The site on this target, an ArnR1-like winged helix-turn-helix domain-containing protein from Methanocella, poses a mixed chemical problem. Its helices display valines, an alanine and a methionine among acidic and polar side chains, so a binder has to cover greasy surface while accommodating charges that prefer water.

Target sequence: MADENVEAMVGYISGNVRRKQIVEALSRGAESIEALGKLTRIPRLSLDKMMEEMAGKNIVKKEKNVYKLTEAGEQATTVLKAMR

The starting binder is a nanobody (VHH): QVQLQESGGGLVAAGGSLRLSCAASGNLFLIINNGWYRQAPGKERELVASITLDGSTNYADSVKGRFTISRDNAKNTVYLAMASLKPEDTAVYYCAALELILYGRRPGDYDEKQYWGQGTQVTVSS

Predicted structure:
């Protein structure tokens, strides 16, 4: 049950290689800001800002010190991988 | 259910131009790819051009630089602008749409469904 927000999320993520790197790392099980930083090579200040922006768009969620894709974020990632 | 209707085909002289249109109607939920295919007499149907949900395009080598695929999301219409037409471009052109059906959250929890239009004839005379 995808909605119009998933289409917008796909456009947003696909427009920036760093956003794609973040969602790929999360989809592979990275959960901490430290792990995301190591996997993406994004400087910490930029990564914090991007994680806040993506949380505001309901792509990721933070629970204590754990980041995960939301349901909508997982659907957007699936669409990105299926596009060819 | 998605219905696709092509228009804009016809007879044109070599070197000429045509623009094909594909109007989509029905339940247009999560179409991730639109495309144009063509089939000449006695040949297999082949991909001509495609455009993804995020706007990325792909073209067959035989049409690169001459054909342009585009999409108007407000009109639910996909276009194929064809320029510098050659007799070998003569074929029935089919519009296609690929629906992604998400039935779960896991990466493999989806199906794909391909829709086709009825085709429009393009004939390029020498």

All structures here are computed, and each change in binding is a model's prediction about the interface, not a measurement. Numbering runs sequentially along each chain, without an antibody scheme. Mutations are always in the binder, and target residues are labelled as such. Each design is built on and compared with the reference, meaning the best design so far.

## Design 1

With Phe29Arg and Asn34Met in CDR1 and Arg105Ser in CDR3, predicted affinity decreases sharply. In the reference, Phe29 lies against target Asp3 and Arg105 against target Glu71, while Asn34 has no steady contact. The variant cannot be placed reliably, so no single mutation can be blamed.

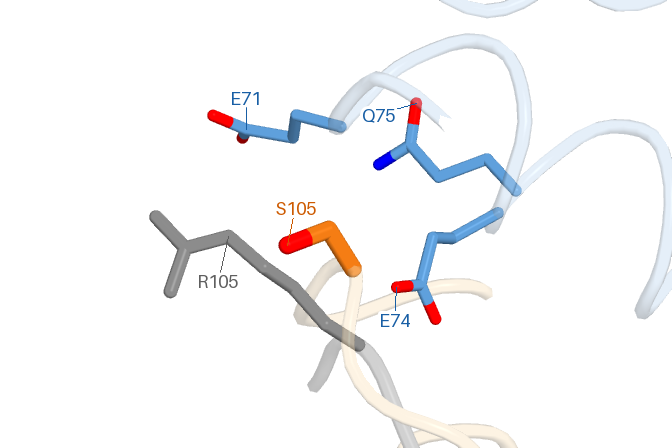
Arg105Ser near target Glu71, Glu74 and Gln75, with the old side chain gray, the new one orange and target residues blue. These views use one predicted model apiece and draw its polar contacts as dashes; the description keeps to bonds found in a majority of the models.

## Design 2

Leu30Ile in CDR1 is computed to be unfavorable. Leu30 only grazes target Glu7 and Val79, yet its isomer leaves the binding mode uncertain. Branching next to the backbone may suit this loop poorly.

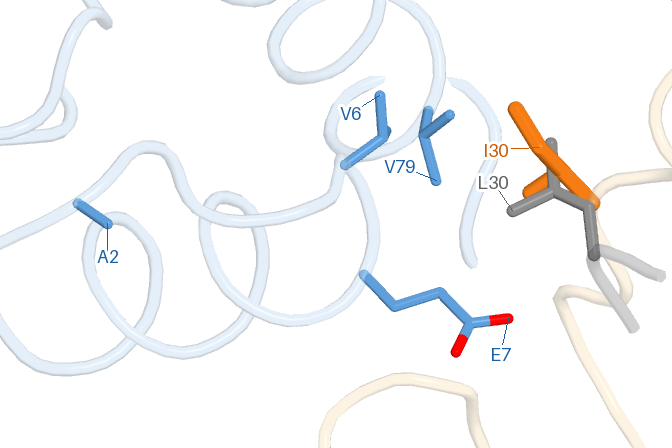
Leu30Ile with target Val6, Glu7 and Val79.

## Design 3

Thr52Val in CDR2 and Leu102Met in CDR3 are expected to hurt badly. Thr52 rests on target Met83, and Leu102 on target Gln75 and Thr78. One mutation removes a hydroxyl and the other a branch, but without a dependable complex their effects cannot be separated.

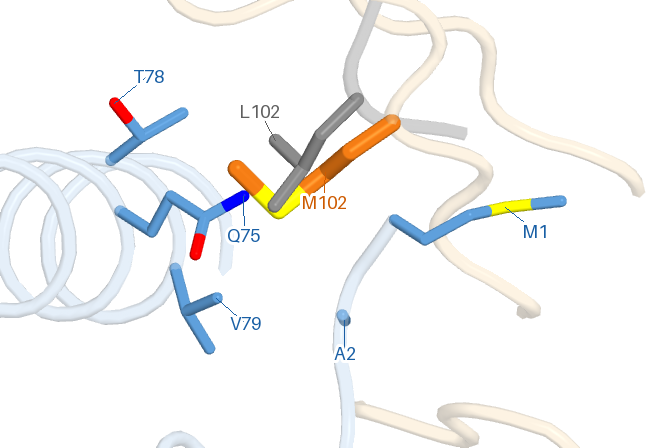
Leu102Met with target Gln75, Thr78 and Val79.

## Design 4

Predicted affinity increases with Phe29Arg and Asn33Lys in CDR1 plus Glu99Gln in CDR3, making this the new reference. Arg29 keeps the contact with target Asp3, Lys33 only brushes target Met83, and position 99 still has no steady partner. Leu30 now settles against target Asp3 and Glu7. All three mutations make the binder more positive, which plausibly suits this acidic surface, though none is tested alone.

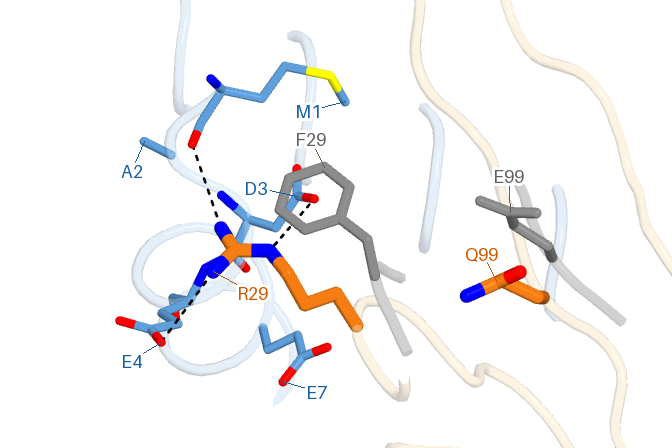
Phe29Arg and Glu99Gln, with target Asp3, Glu4 and Glu7.

## Design 5

Thr52Ser in CDR2 with Gly104Thr in CDR3 is computed to be about neutral, and the reference stays. In this background either residue at 52 merely skims target Met83. Thr104 is similarly marginal, near target Glu71 and Gln75, while Arg105 loses its packing on that glutamate.

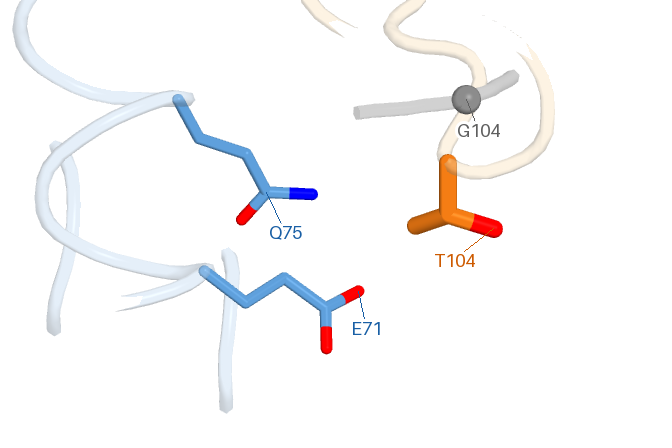
Gly104Thr with target Glu71 and Gln75.

## Design 6

Arg105Pro in CDR3 is expected to help and is carried forward. Proline lies against target Glu71 as arginine did, although Tyr110 loses contact with target Ala82. The arginine was packing without a salt bridge, so a compact residue may do the same job with less flexibility to give up.

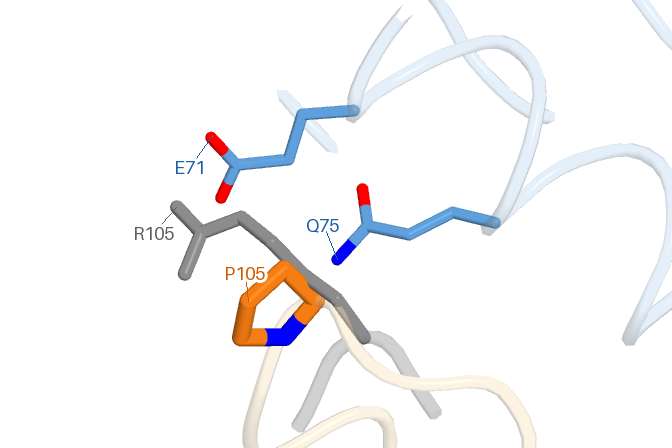
Arg105Pro with target Glu71 and Gln75.

## Design 7

Together, Leu100Trp and Tyr110Met in CDR3 are computed to be strongly unfavorable. Leu100 covers target Val79 and Ala82, Tyr110 covers target Thr78, and the variant has no trustworthy pose. An indole may be too bulky at 100, but the two mutations are confounded.

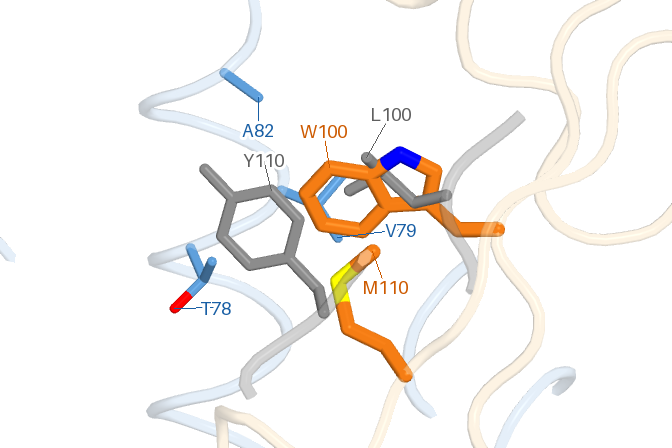
Leu100Trp and Tyr110Met with target Thr78, Val79 and Ala82.

## Design 8

For Arg29Lys in CDR1 and Gly104Leu in CDR3, predicted affinity decreases. Lys29 still meets target Asp3, but the backbone hydrogen bond from Gly104 to target Gln75 disappears. Pro107 and Tyr110 gain contacts with target Glu74 and Ala82, respectively, without rescuing the design. The lost bond is a plausible cause, though lysine may contribute.

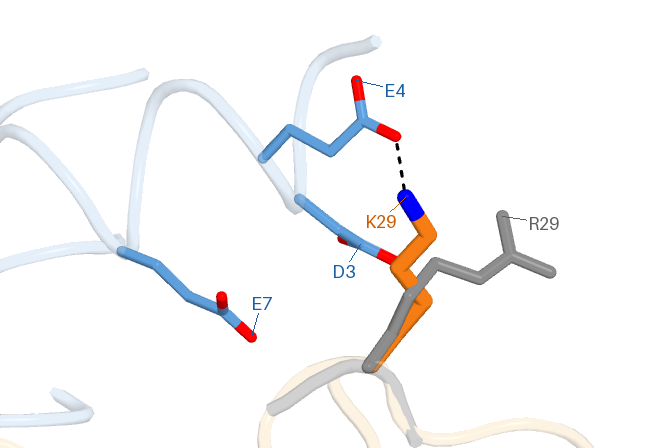
Arg29Lys with target Asp3, Glu4 and Glu7.

## Design 9

On its own, Tyr110Met in CDR3 is expected to hurt. Both side chains reach target Thr78, so the contacts don't explain it; a flat ring may simply cover that surface better. The loss is smaller than in design 7, suggesting that Trp100 adds damage there.

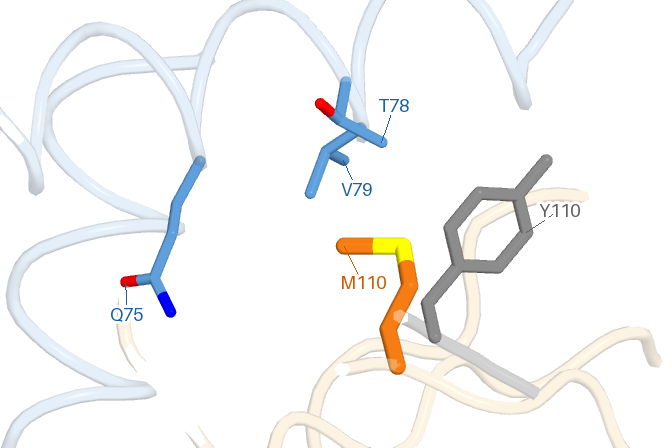
Tyr110Met with target Gln75, Thr78 and Val79.

## Design 10

The CDR1 pair Ile32Ala and Asn34Gln is computed to be favorable and joins the reference. Ala32 keeps target Ala82 but gives up target Met83, and position 34 remains without a steady contact. Elsewhere, Leu30 reaches target Val6, Leu100 reaches target Thr78, and Asp54 hydrogen-bonds to target Ser14. Less bulk at 32 may let the loops sit closer, although Gln34 could also matter.

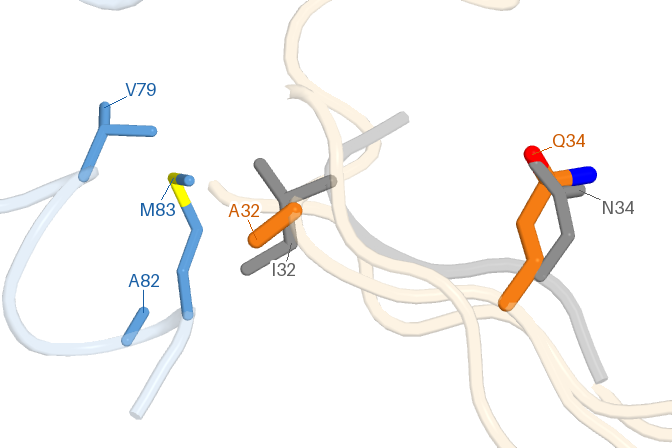
Ile32Ala and Asn34Gln with target Val79, Ala82 and Met83.

## Design 11

Predicted affinity decreases steeply with Leu102Ile and Tyr110Met in CDR3. Leu102 now spans target Val6 and Gln75, linking two helices, while Tyr110 lies on target Thr78. The variant has no convincing placement. Met110 is already a predicted liability, so isoleucine's share is uncertain.

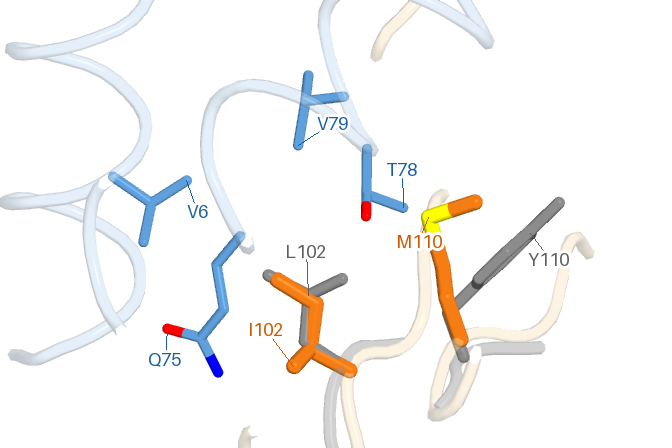
Leu102Ile and Tyr110Met, laid onto the earlier design's pose, with target Val6, Gln75, Thr78 and Val79.

## Design 12

Leu53Met in CDR2 and Leu100Val in CDR3 are expected to help, and both are kept. Met53 retains target Glu7, Val10 and Met83 and adds target Val79, while the shorter Val100 holds only Val79, releasing target Thr78 and Ala82. Ala32 now touches target Met83 and Pro107 target Glu74, though Asp54 loses its hydrogen bond to target Ser14. The longer and shorter side chains may together fit the hydrophobic patch better.

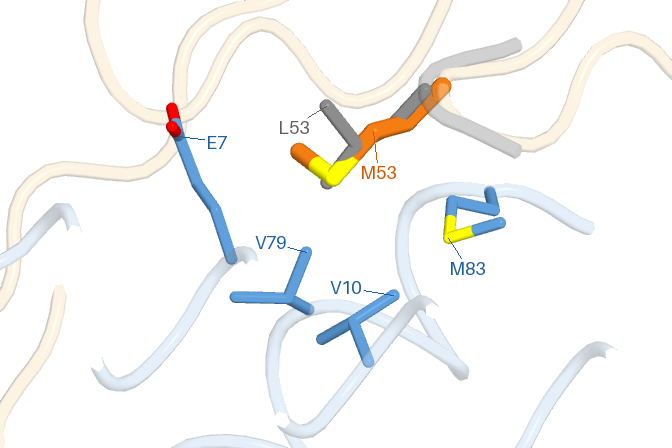
Leu53Met with target Glu7, Val10, Val79 and Met83.

## Design 13

Combining Ala32Leu in CDR1 with Pro105Ser in CDR3 is computed to be very unfavorable. Leu32 keeps target Met83 but trades target Ala82 for Val79, and Ser105 scarcely reaches target Glu71. The binder shifts, gaining a salt bridge from Asp54 to target Lys20 but pulling Arg29 and Leu30 off target Asp3. Crowding at 32 would fit design 10, though serine is not cleared.

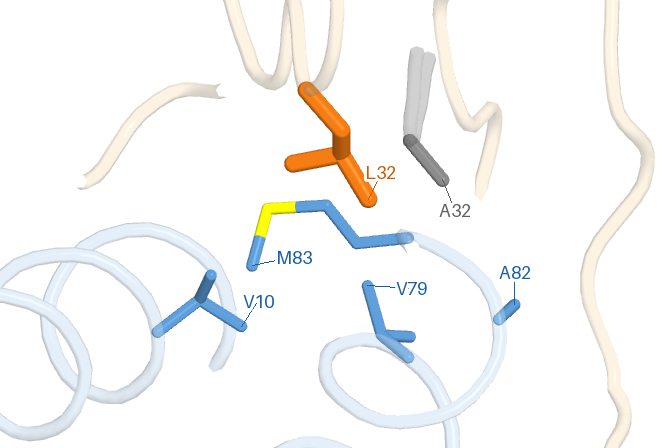
Ala32Leu with target Val10, Val79, Ala82 and Met83.

## Design 14

Leu102Ile, Tyr110Asp and Glu112Leu, all in CDR3, bring a large decrease in predicted affinity. Ile102 keeps target Gln75 but loses target Val6, and Gly104 loses its backbone bond to that glutamine. Asp110 hydrogen-bonds to target Thr78, while position 112 stays marginal near target Ala82. The new bond apparently cannot offset the poorer fit.

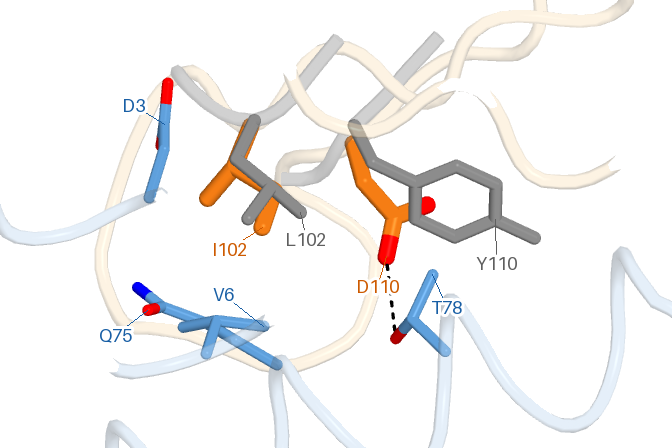
Leu102Ile and Tyr110Asp with target Asp3, Val6, Gln75 and Thr78.

## Design 15

Lys33Ser in CDR1 plus Pro107Ile in CDR3 is expected to hurt considerably. Lys33 hydrogen-bonds to the backbone of target Arg84, a contact the short serine does not make. Ile107 still meets target Glu74, but the binder moves and Arg29 loses its salt bridge to target Glu4. Either the missing lysine or a less rigid CDR3 could be responsible.

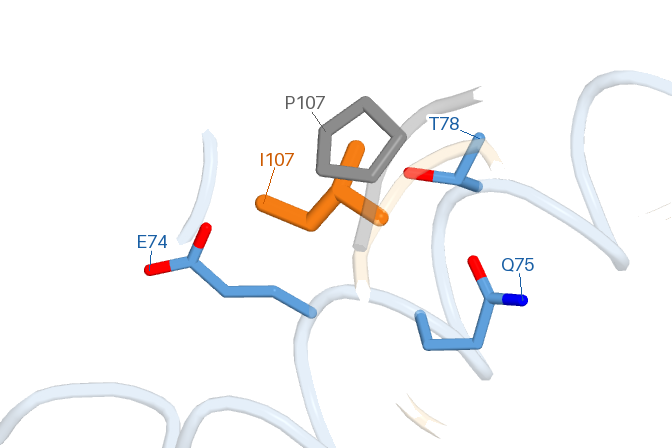
Pro107Ile with target Glu74, Gln75 and Thr78, the old binder laid onto the new pose.

## Design 16

Leu102Asn alone, in CDR3, is computed to be highly unfavorable. Asparagine abandons target Val6 and Gln75 and only grazes target Thr78. Leu30 also loses its backbone bond to target Glu7, and Asp54 leaves target Ser14. Since designs with methionine or isoleucine here also fare poorly, leucine's shape may matter along with its hydrophobicity.

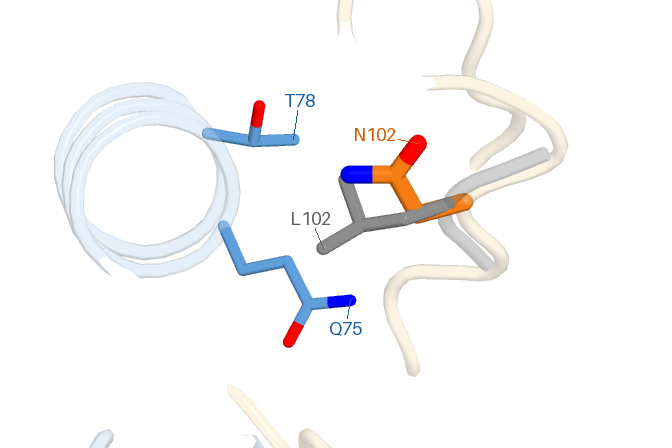
Leu102Asn with target Gln75 and Thr78, the old binder laid onto the new pose.

## Design 17

Predicted affinity is essentially unchanged by Pro105Ala in CDR3, so proline stays. Alanine also rests on target Glu71, though Pro107 loses target Glu74. This suggests that the gain in design 6 owes more to replacing arginine than to proline's ring.

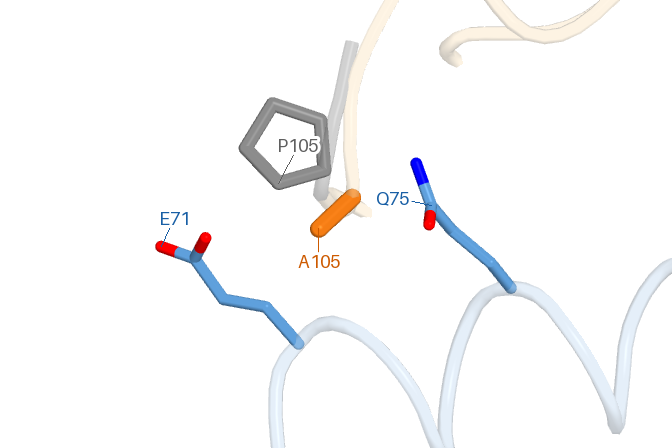
Pro105Ala with target Glu71 and Gln75.

## Design 18

With Leu28Phe and Leu30Tyr in CDR1, predicted affinity decreases greatly. Phe28 loses a faint contact with target Glu7. Tyr30 keeps target Val6 and Glu7, backbone bond included, but loses target Asp3. The Arg29 salt bridge to target Glu4 and the Leu102 contact with target Val6 also go, suggesting that the added aromatic bulk disturbs its neighbors.

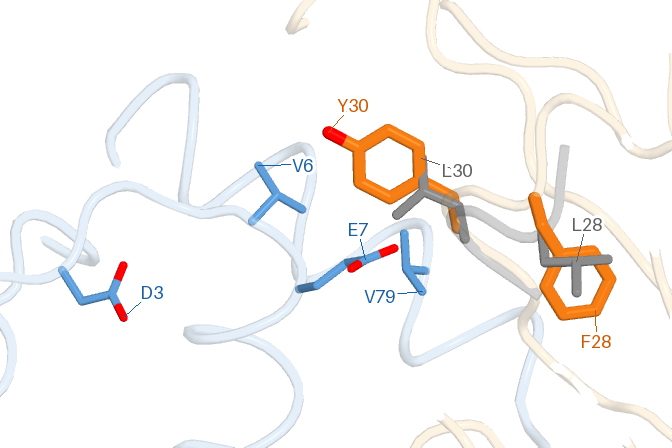
Leu30Tyr and Leu28Phe with target Asp3, Val6, Glu7 and Val79.

## Overall best design

Design 12 is the best, with a confidently modelled interface and a large increase in predicted affinity over the start. It carries Phe29Arg, Ile32Ala, Asn33Lys, Asn34Gln, Leu53Met, Glu99Gln, Leu100Val and Arg105Pro.

Final sequence: QVQLQESGGGLVAAGGSLRLSCAASGNLRLIAKQGWYRQAPGKERELVASITMDGSTNYADSVKGRFTISRDNAKNTVYLAMASLKPEDTAVYYCAALQVILYGPRPGDYDEKQYWGQGTQVTVSS

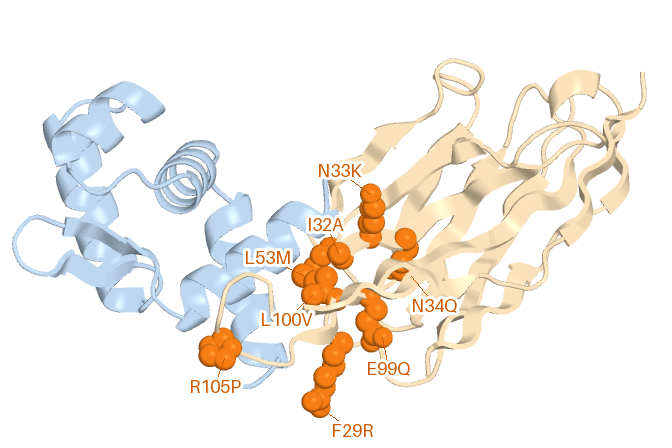
The whole final complex, target pale blue and binder pale orange, with side chains that differ from the start as orange spheres.

## What this target wants

The predictions favor closely fitted nonpolar side chains over target Val6, Val10, Val79, Ala82 and Met83: leucine at binder positions 30 and 102, methionine at 53, and the smaller alanine at 32 and valine at 100. Thr52 and Asp54 also border target Met83.

Around that patch, they favor Arg29 beside target Asp3 and Glu4, Lys33 reaching the backbone of target Arg84, and Gly104 bonding to target Gln75. CDR3 does best with proline or alanine at 105 against target Glu71, Pro107 against target Glu74, and tyrosine at 110 over target Thr78.

Single mutations argue against Ile30, Asn102 and Met110. Evidence from combinations, which is less certain, also warns against extra bulk at 30, 32 and 100, and against gaining a polar contact at the expense of the surrounding fit.